User: What surface does this nanobody cover on its target, a cupin from Gammaproteobacteria?

Target: MKNFYFCKILSLLVLIVWSGQLYAADAPLNTTFELPAMLQGQEMRIVEVNLAPGQASSPHRHNAHVYVYVLQGEVEMQVRGGPIRRLKVGDTFYELPDDIHQVSRNVSTSAPAKFLVHMIKKAGEPATVPVP

Starting nanobody: QVQLVESGGGLVQAGGSLKVSCAASGRTFTILIMAWFRQAPGKEREFVSGIFIGGSTYYADSVKGRFTISRDNTKNTVSLQMDSLKPEDTAVYYCAALVVFPRVSRSNPAGVYWGQGTQVTVSS

The predicted pose of the binder on its target:
């Protein structure tokens, strides 16, 4: 069980682990870090995104430097105006602050896909902004 | 863990040039940002220049037009070319990196690492 973290919560949280386990071990990663002065006014947000079979997200922008790392499955991603990229486990994708993420799609009709999104963005601003 | 090691510091005459470099080593990491800071005696450490993994660069106003940052992602190195040096540029120059560990740990997915510094001295 390579991605199972139950062991760390001993039998005490048998109290929490089995009946009310909401700890990050089972939930998608979604966390924010304050950055050192070199990025004054900025923060890093790391989000684990899960796409169900066939699922796609709507066009959006992050107003951020974005680094994507694929953890599971296979996805297509496109910055508006650029080529559609097909990405497998271990592949990466990068977005600049002015980029619009046009395509983010799980290419499988039967298996889920999962990837990490690392955003370096202005603190206090939304991580994702819909775009027509 | 990630280690950062600076090199290339030294003594140079005002108006001269110097290049400092920083190499990162360690296991299974991606560097999102590499940056240079400097600290003169009696002063606080200050930002000098940074470069994002995507190639975007940023400079403190005091060095714009004189300093050029570059990185080699295949060697995990960053360099700072310093031209038109002034006595005010005298400082210990520190390399810093914002690093992520996408395959390693959900509890420690990122960190900031610092080098030990390299001395740059600009004589008048």
């Amino acid at each position: 069980m390579k991605n199972f973290y139950f062991c760390k919560i001993l039998s005490l949280l048998v109290l929490i682990v089995w009946s009310g386990q909401l700890y990050a071990a089972d939930a998608p990663l979604n966390t924010t870090f304050e950055l050192p002065a070199m990025l004054q006014g900025q923060e890093m947000r790391i989000v684990e995104v899960n796409l169900a079979p066939g699922q796609a997200s709507s066009p959006h922008r992050h107003n951020a430097h974005v680094y994507v790392y694929v953890l599971q499955g296979e996805v297509e991603m496109q910055v508006r105006g650029g080529p559609i990229r097909r990405l497998k486990v271990g592949d990466t994708f990068y977005e600049l602050p002015d980029d619009i993420h046009q395509v983010s799609r799980n290419v499988s009709t039967s298996a889920p896909a999962k990837f990490l999104v690392h955003m370096i963005k202005k603190a206090g601003e939304p991580a994702t902004v819909p775009v027509p | 863990q990630v280690q950062l090691v600076e090199s290339g510091g030294g003594l140079v005459q005002a108006g001269g040039s110097l290049k400092v470099s920083c190499a990162a080593s360690g296991r299974t990491f991606t560097i999102l940002i590499m940056a240079w800071f400097r600290q003169a005696p009696g002063k606080e450490r200050e930002f000098v220049s940074g470069i994002f993994i995507g190639g975007s660069t940023y400079y403190a106003d005091s060095v714009k037009g004189r300093f050029t940052i570059s990185r080699d992602n295949t060697k995990n190195t960053v360099s700072l070319q310093m031209d038109s040096l002034k006595p005010e540029d005298t400082a210990v120059y520190y390399c810093a990196a914002l690093v992520v560990f996408p395959r390693v740990s959900r509890s420690n997915p990122a960190g900031v690492y610092w080098g030990q510094g390299t001395q740059v001295t600009v004589s008048s």

Advisor: It covers a largely hydrophobic face of strands and adjoining loops, including the target's Met38, Leu39, Met44, Tyr67, Tyr69, His118 and Ile120. Numbering runs sequentially along each chain, without an antibody scheme. All structures and binding effects here are computed, not measured.

User: What does Thr30Ile/Phe52Tyr/Pro102Leu do to the binder? Thr30 hydrogen-bonds to target Tyr67, Phe52 touches Leu39, His65 and Ile120, and Pro102 meets Tyr69.

Advisor: Computed binding goes down. Ile30 cannot make that hydrogen bond, and binder Arg103 loses target Tyr69; either loss may contribute.

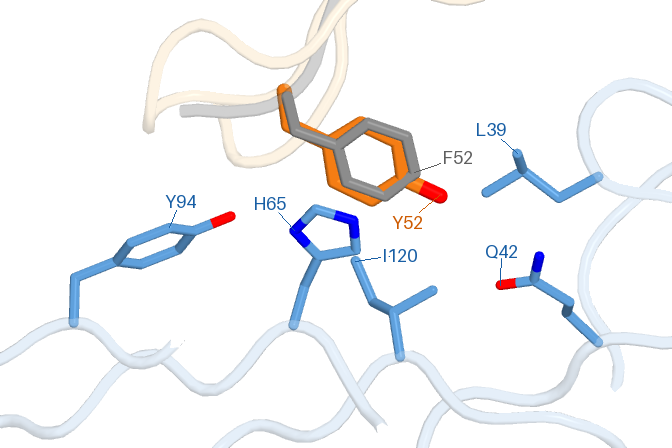
Phe52Tyr near target Leu39, His65 and Ile120, with old side chains gray, new ones orange and target residues blue. Throughout, dashed lines are the polar contacts of just the one model drawn; a bond that most other predictions lack is treated as absent in the text.

User: And Phe52Ser/Ile53Val/Leu98Val/Arg103Gly? Ile53 touches target Tyr67 and Tyr94, Leu98 contacts Leu35, Met38, Met44 and Ile120, and Arg103 hydrogen-bonds to Tyr69.

Advisor: This is predicted to be deleterious. Ser52 keeps only target His65, Val98 only Leu35 and Met44, and the other two hardly engage. The smaller side chains probably leave hydrophobic surface uncovered.

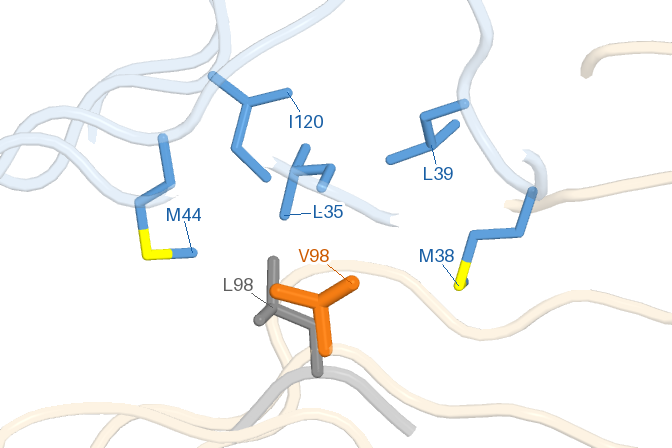
Leu98Val among target Leu35, Met38, Met44 and Ile120.

User: What about Phe52Leu/Arg106Lys? Arg106 bonds to the target's Ala27 backbone and forms a salt bridge with Glu48.

Advisor: It is expected to reduce affinity sharply. Lys106 rests on target Tyr23 instead, while Leu52 drops Leu39. Lysine keeps the charge but may be unable to span both of arginine's partners.

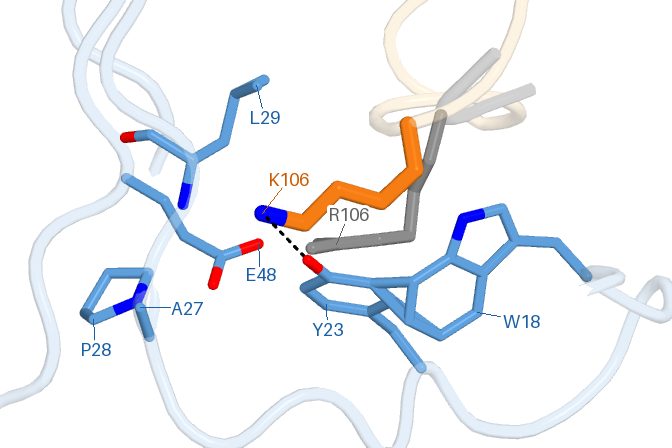
Arg106Lys, with the binders superposed, near target Tyr23, Ala27 and Glu48.

User: How does Phe52Tyr/Gly54Asn/Pro109Leu fare? Gly54 grazes target Tyr94, and Pro109 lies against Phe33 and Ile46.

Advisor: It is predicted to be neutral, so the starting design stays. Asn54 reaches target Tyr94, Tyr52 gives up Leu39, and Leu109 trades Phe33 for Leu29. Gains and losses may cancel.

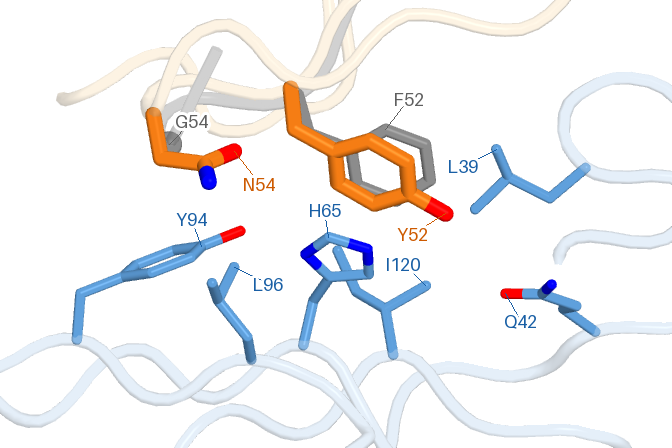
Phe52Tyr and Gly54Asn near target His65, Tyr94 and Ile120.

User: And Met34Phe/Phe52Tyr/Gly54Asn/Arg103Thr? Met34 has no steady target contact.

Advisor: The predicted effect is positive, making this the incumbent. Tyr52 retains target Leu39, Asn54 meets Tyr94, and Thr103 touches Tyr69. Phe34 makes no steady contact, and binder positions 30 and 103 lose their hydrogen bonds. Better packing may compensate, but no single change can be credited.

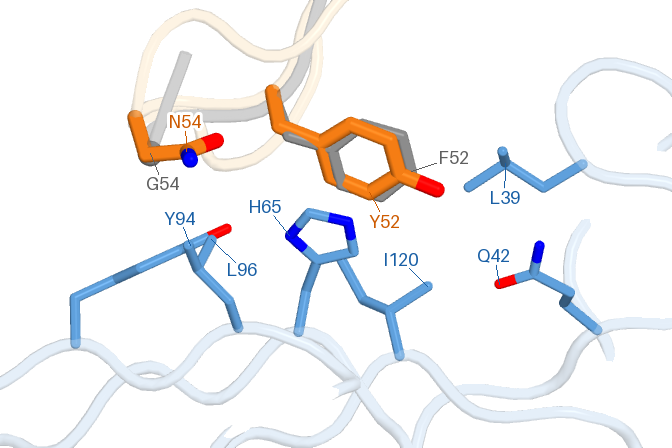
Phe52Tyr and Gly54Asn beside target Leu39, His65 and Tyr94.

User: From there, what of Thr103Tyr/Ala110Trp? These residues touch target Tyr69 and Phe33, respectively.

Advisor: Computed binding falls steeply. Both contacts persist, Trp110 adds target Met44, and hydrogen bonds appear elsewhere. The contacts don't explain the drop, though crowding is possible.

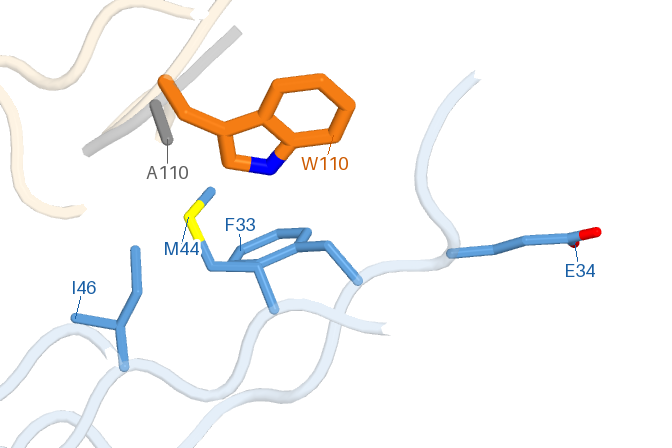
Ala110Trp near target Phe33 and Met44.

User: And Asn54Gly/Val100Phe? Asn54 rests on target Tyr94, Val100 on Met44 and His118.

Advisor: The pair is predicted to destabilize the complex greatly. Gly54 only brushes target Tyr94. Phe100 reaches Tyr67, Tyr69, Leu116 and His118, but binder Leu98 loses target Ile120, suggesting that the ring displaces its neighbors.

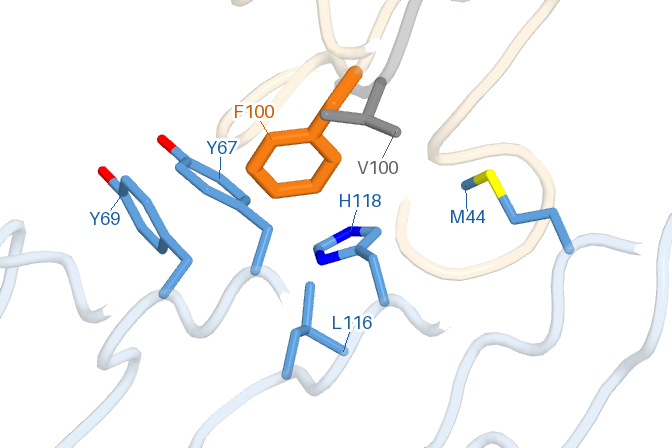
Val100Phe among target Tyr67, Tyr69, Leu116 and His118.

User: What happens with Val100Thr/Pro102Leu/Pro109Leu? Pro102 sits on target Tyr69, and Pro109 now touches Leu29 and Ile46.

Advisor: This is expected to enhance affinity and becomes the incumbent. Thr100 hydrogen-bonds to target His118, Leu102 keeps Tyr69, and Leu109 keeps Leu29. Binder Val104 meets target Glu48 as Arg106's salt bridge disappears. Threonine plausibly helps by offering a hydroxyl at valine's size, though it isn't tested alone.

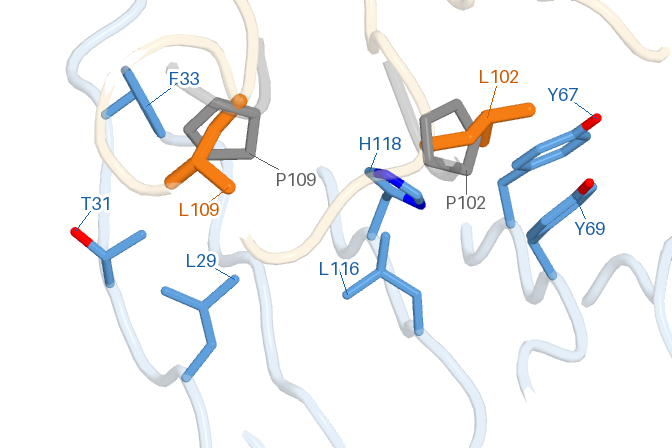
Pro102Leu and Pro109Leu near target Tyr69 and Leu29.

User: How about Thr30Ile/Thr100Met? Thr30 lies against target Tyr67, and Thr100 bonds to His118.

Advisor: The predicted effect is strongly negative. Ile30 keeps target Tyr67, while Met100 spreads across Tyr67, Tyr69 and His118 without the hydrogen bond. The binder shifts, perhaps to accommodate the longer side chain.

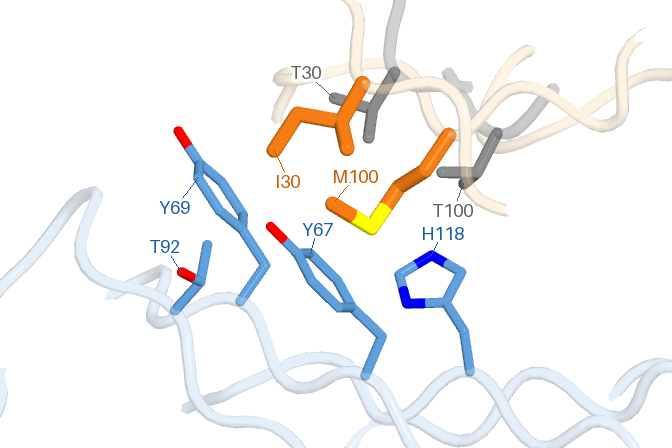
Thr100Met and Thr30Ile near target Tyr67, Tyr69 and His118.

User: And Ile33Phe/Tyr58Leu? Binder Ile33 touches target Met38, Leu39 and Ile120; Tyr58 touches Leu39.

Advisor: Computed binding goes up, and both changes join the incumbent. Binder Phe33 keeps target Met38 and Leu39, while Leu58 only skims Leu39. The ring may fit this greasy loop better, although the reduced contacts offer no clear explanation.

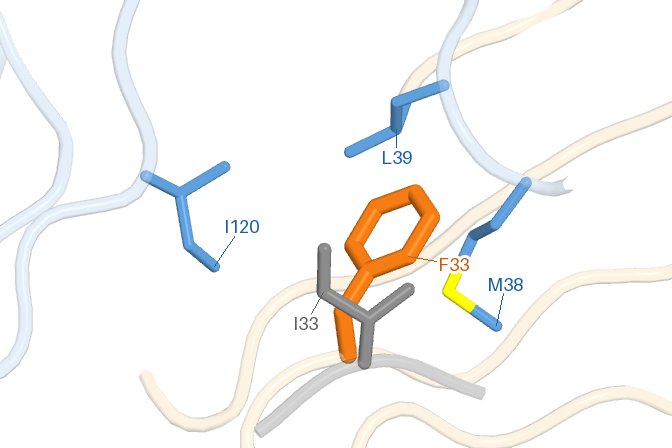
Ile33Phe beside target Met38, Leu39 and Ile120.

User: What about Ala97Trp/Leu98Met/Thr100Ser? Ala97 grazes target Met38, Leu98 nestles among Phe33, Leu35, Met38, Met44 and Ile120, and Thr100 holds His118.

Advisor: It is predicted to be highly deleterious. The binder docks differently, with Met98 on target Tyr67 and His118, and neither Trp97 nor Ser100 in steady contact. Leaving leucine's hydrophobic pocket is probably costly.

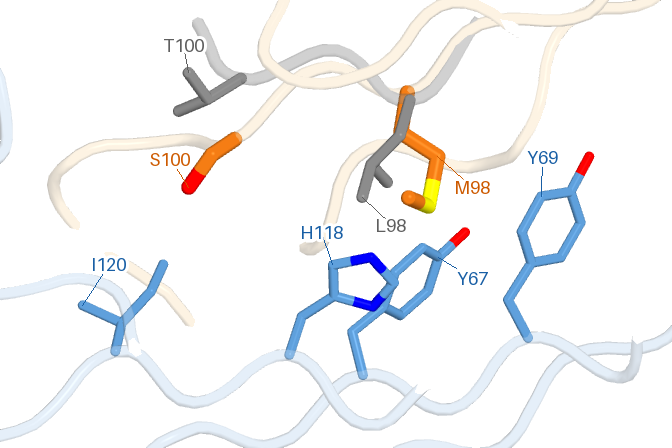
Leu98Met and Thr100Ser, with the binders superposed, near target Tyr67, His118 and Ile120.

User: And Tyr52Leu/Asn54His/Ala96Leu/Leu98Arg? Tyr52 contacts target His65 and Ile120, Asn54 meets Tyr94, Ala96 brushes Met38, and Leu98 occupies its pocket.

Advisor: Computed binding plunges. No reliable docking emerges, so new contacts are unknown. Burying arginine's charge in a hydrophobic pocket is one likely problem.

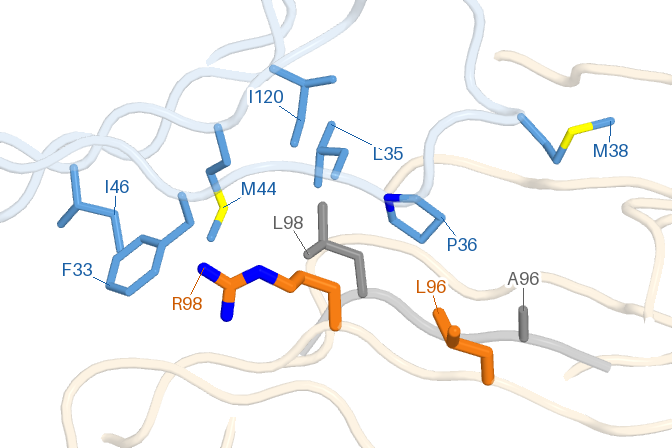
Leu98Arg and Ala96Leu near target Leu35, Met38 and Met44.

User: How does Asn54Gly/Leu98Phe/Leu102Ile/Leu109Tyr compare? Leu102 touches target Tyr69, and Leu109 touches Leu29.

Advisor: It is expected to reduce affinity greatly. Ile102 keeps target Tyr69 and Tyr109 adds Thr31 and Phe33, but Gly54 nearly loses Tyr94. Phe98 contacts only Leu35, Pro36 and Leu39, suggesting that its ring fits the pocket poorly.

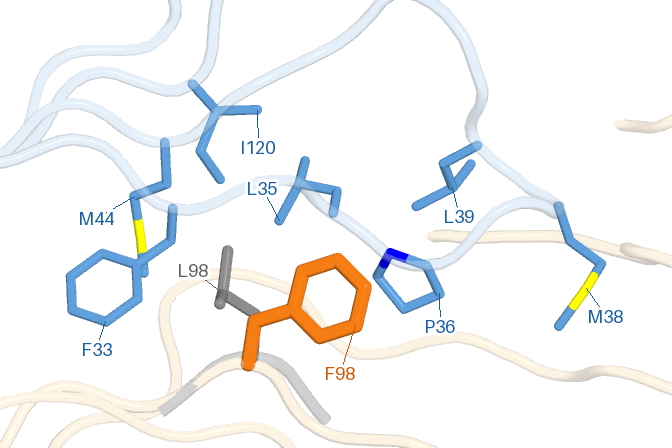
Leu98Phe near target Leu35, Pro36 and Leu39.

User: And Tyr52Lys/Thr103Gly? Tyr52 leans on target His65 and Ile120, while Thr103 now just skims Leu29 and Leu116.

Advisor: The predicted effect is severely negative, and the binder's placement is uncertain. Lysine probably suits target Ile120 poorly, and glycine may loosen CDR3.

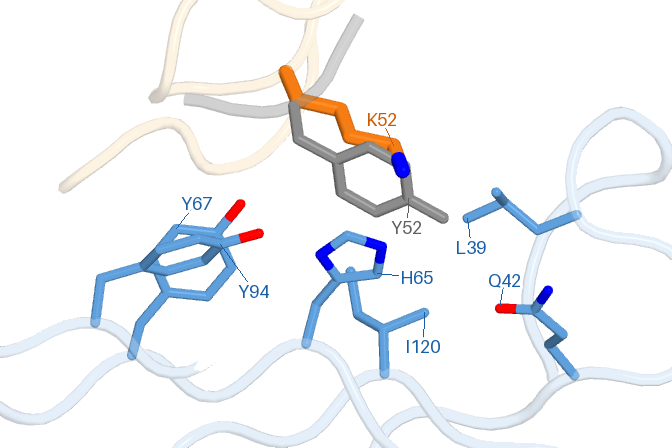
Tyr52Lys near target His65 and Ile120.

User: What of Thr30Trp/Tyr52Phe/Ile53His? Thr30 touches target Tyr67, and Ile53 spans Tyr67 and Tyr94.

Advisor: This is predicted to destabilize the complex substantially. Trp30 adds target Thr92 and His118, Phe52 keeps tyrosine's partners, and His53 loses Tyr94. Bulk at 30 or polarity at 53 may be responsible.

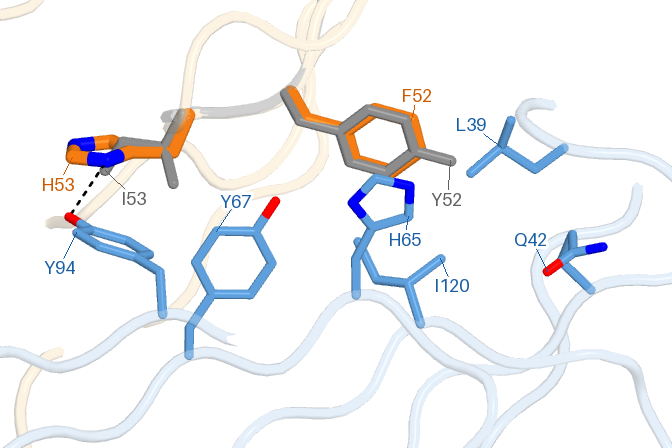
Tyr52Phe and Ile53His near target His65, Tyr67 and Tyr94.

User: Which design is best overall?

Advisor: The incumbent, carrying Ile33Phe/Met34Phe/Phe52Tyr/Gly54Asn/Tyr58Leu/Val100Thr/Pro102Leu/Arg103Thr/Pro109Leu. Its predicted binding is far better than the starting design's, with a confidently modelled interface.

Final nanobody: QVQLVESGGGLVQAGGSLKVSCAASGRTFTILFFAWFRQAPGKEREFVSGIYINGSTLYADSVKGRFTISRDNTKNTVSLQMDSLKPEDTAVYYCAALVTFLTVSRSNLAGVYWGQGTQVTVSS

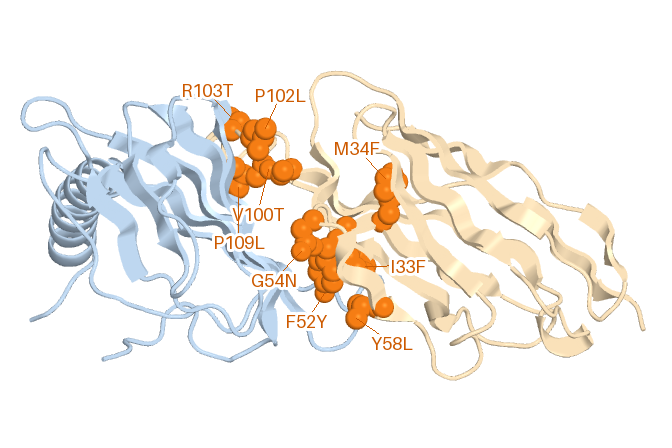
The final complex, with the target pale blue, the binder pale orange and changed side chains as orange spheres.

User: So what does this target want from a binder?

Advisor: The predictions favor close-fitting hydrophobic side chains with a few polar anchors, though every variant combines changes, so individual preferences are inferred.

In CDR3, they favor Leu98 in the pocket around target Met38, Met44 and Ile120, a compact Thr100 bonding to His118, and Arg106 reaching the Ala27 backbone. Leucines at 102 and 109 can cover target Tyr69 and Leu29.

In CDR1 and CDR2, they favor Thr30 against target Tyr67, binder Phe33 over target Met38 and Leu39, an aromatic ring at 52 against His65 and Ile120, and Ile53 and Asn54 on Tyr94.

They disfavor replacing Leu98, putting a charged or nonaromatic residue at 52, and adding bulk at 30, 100 or 110. Extra contacts alone do not promise better predicted binding.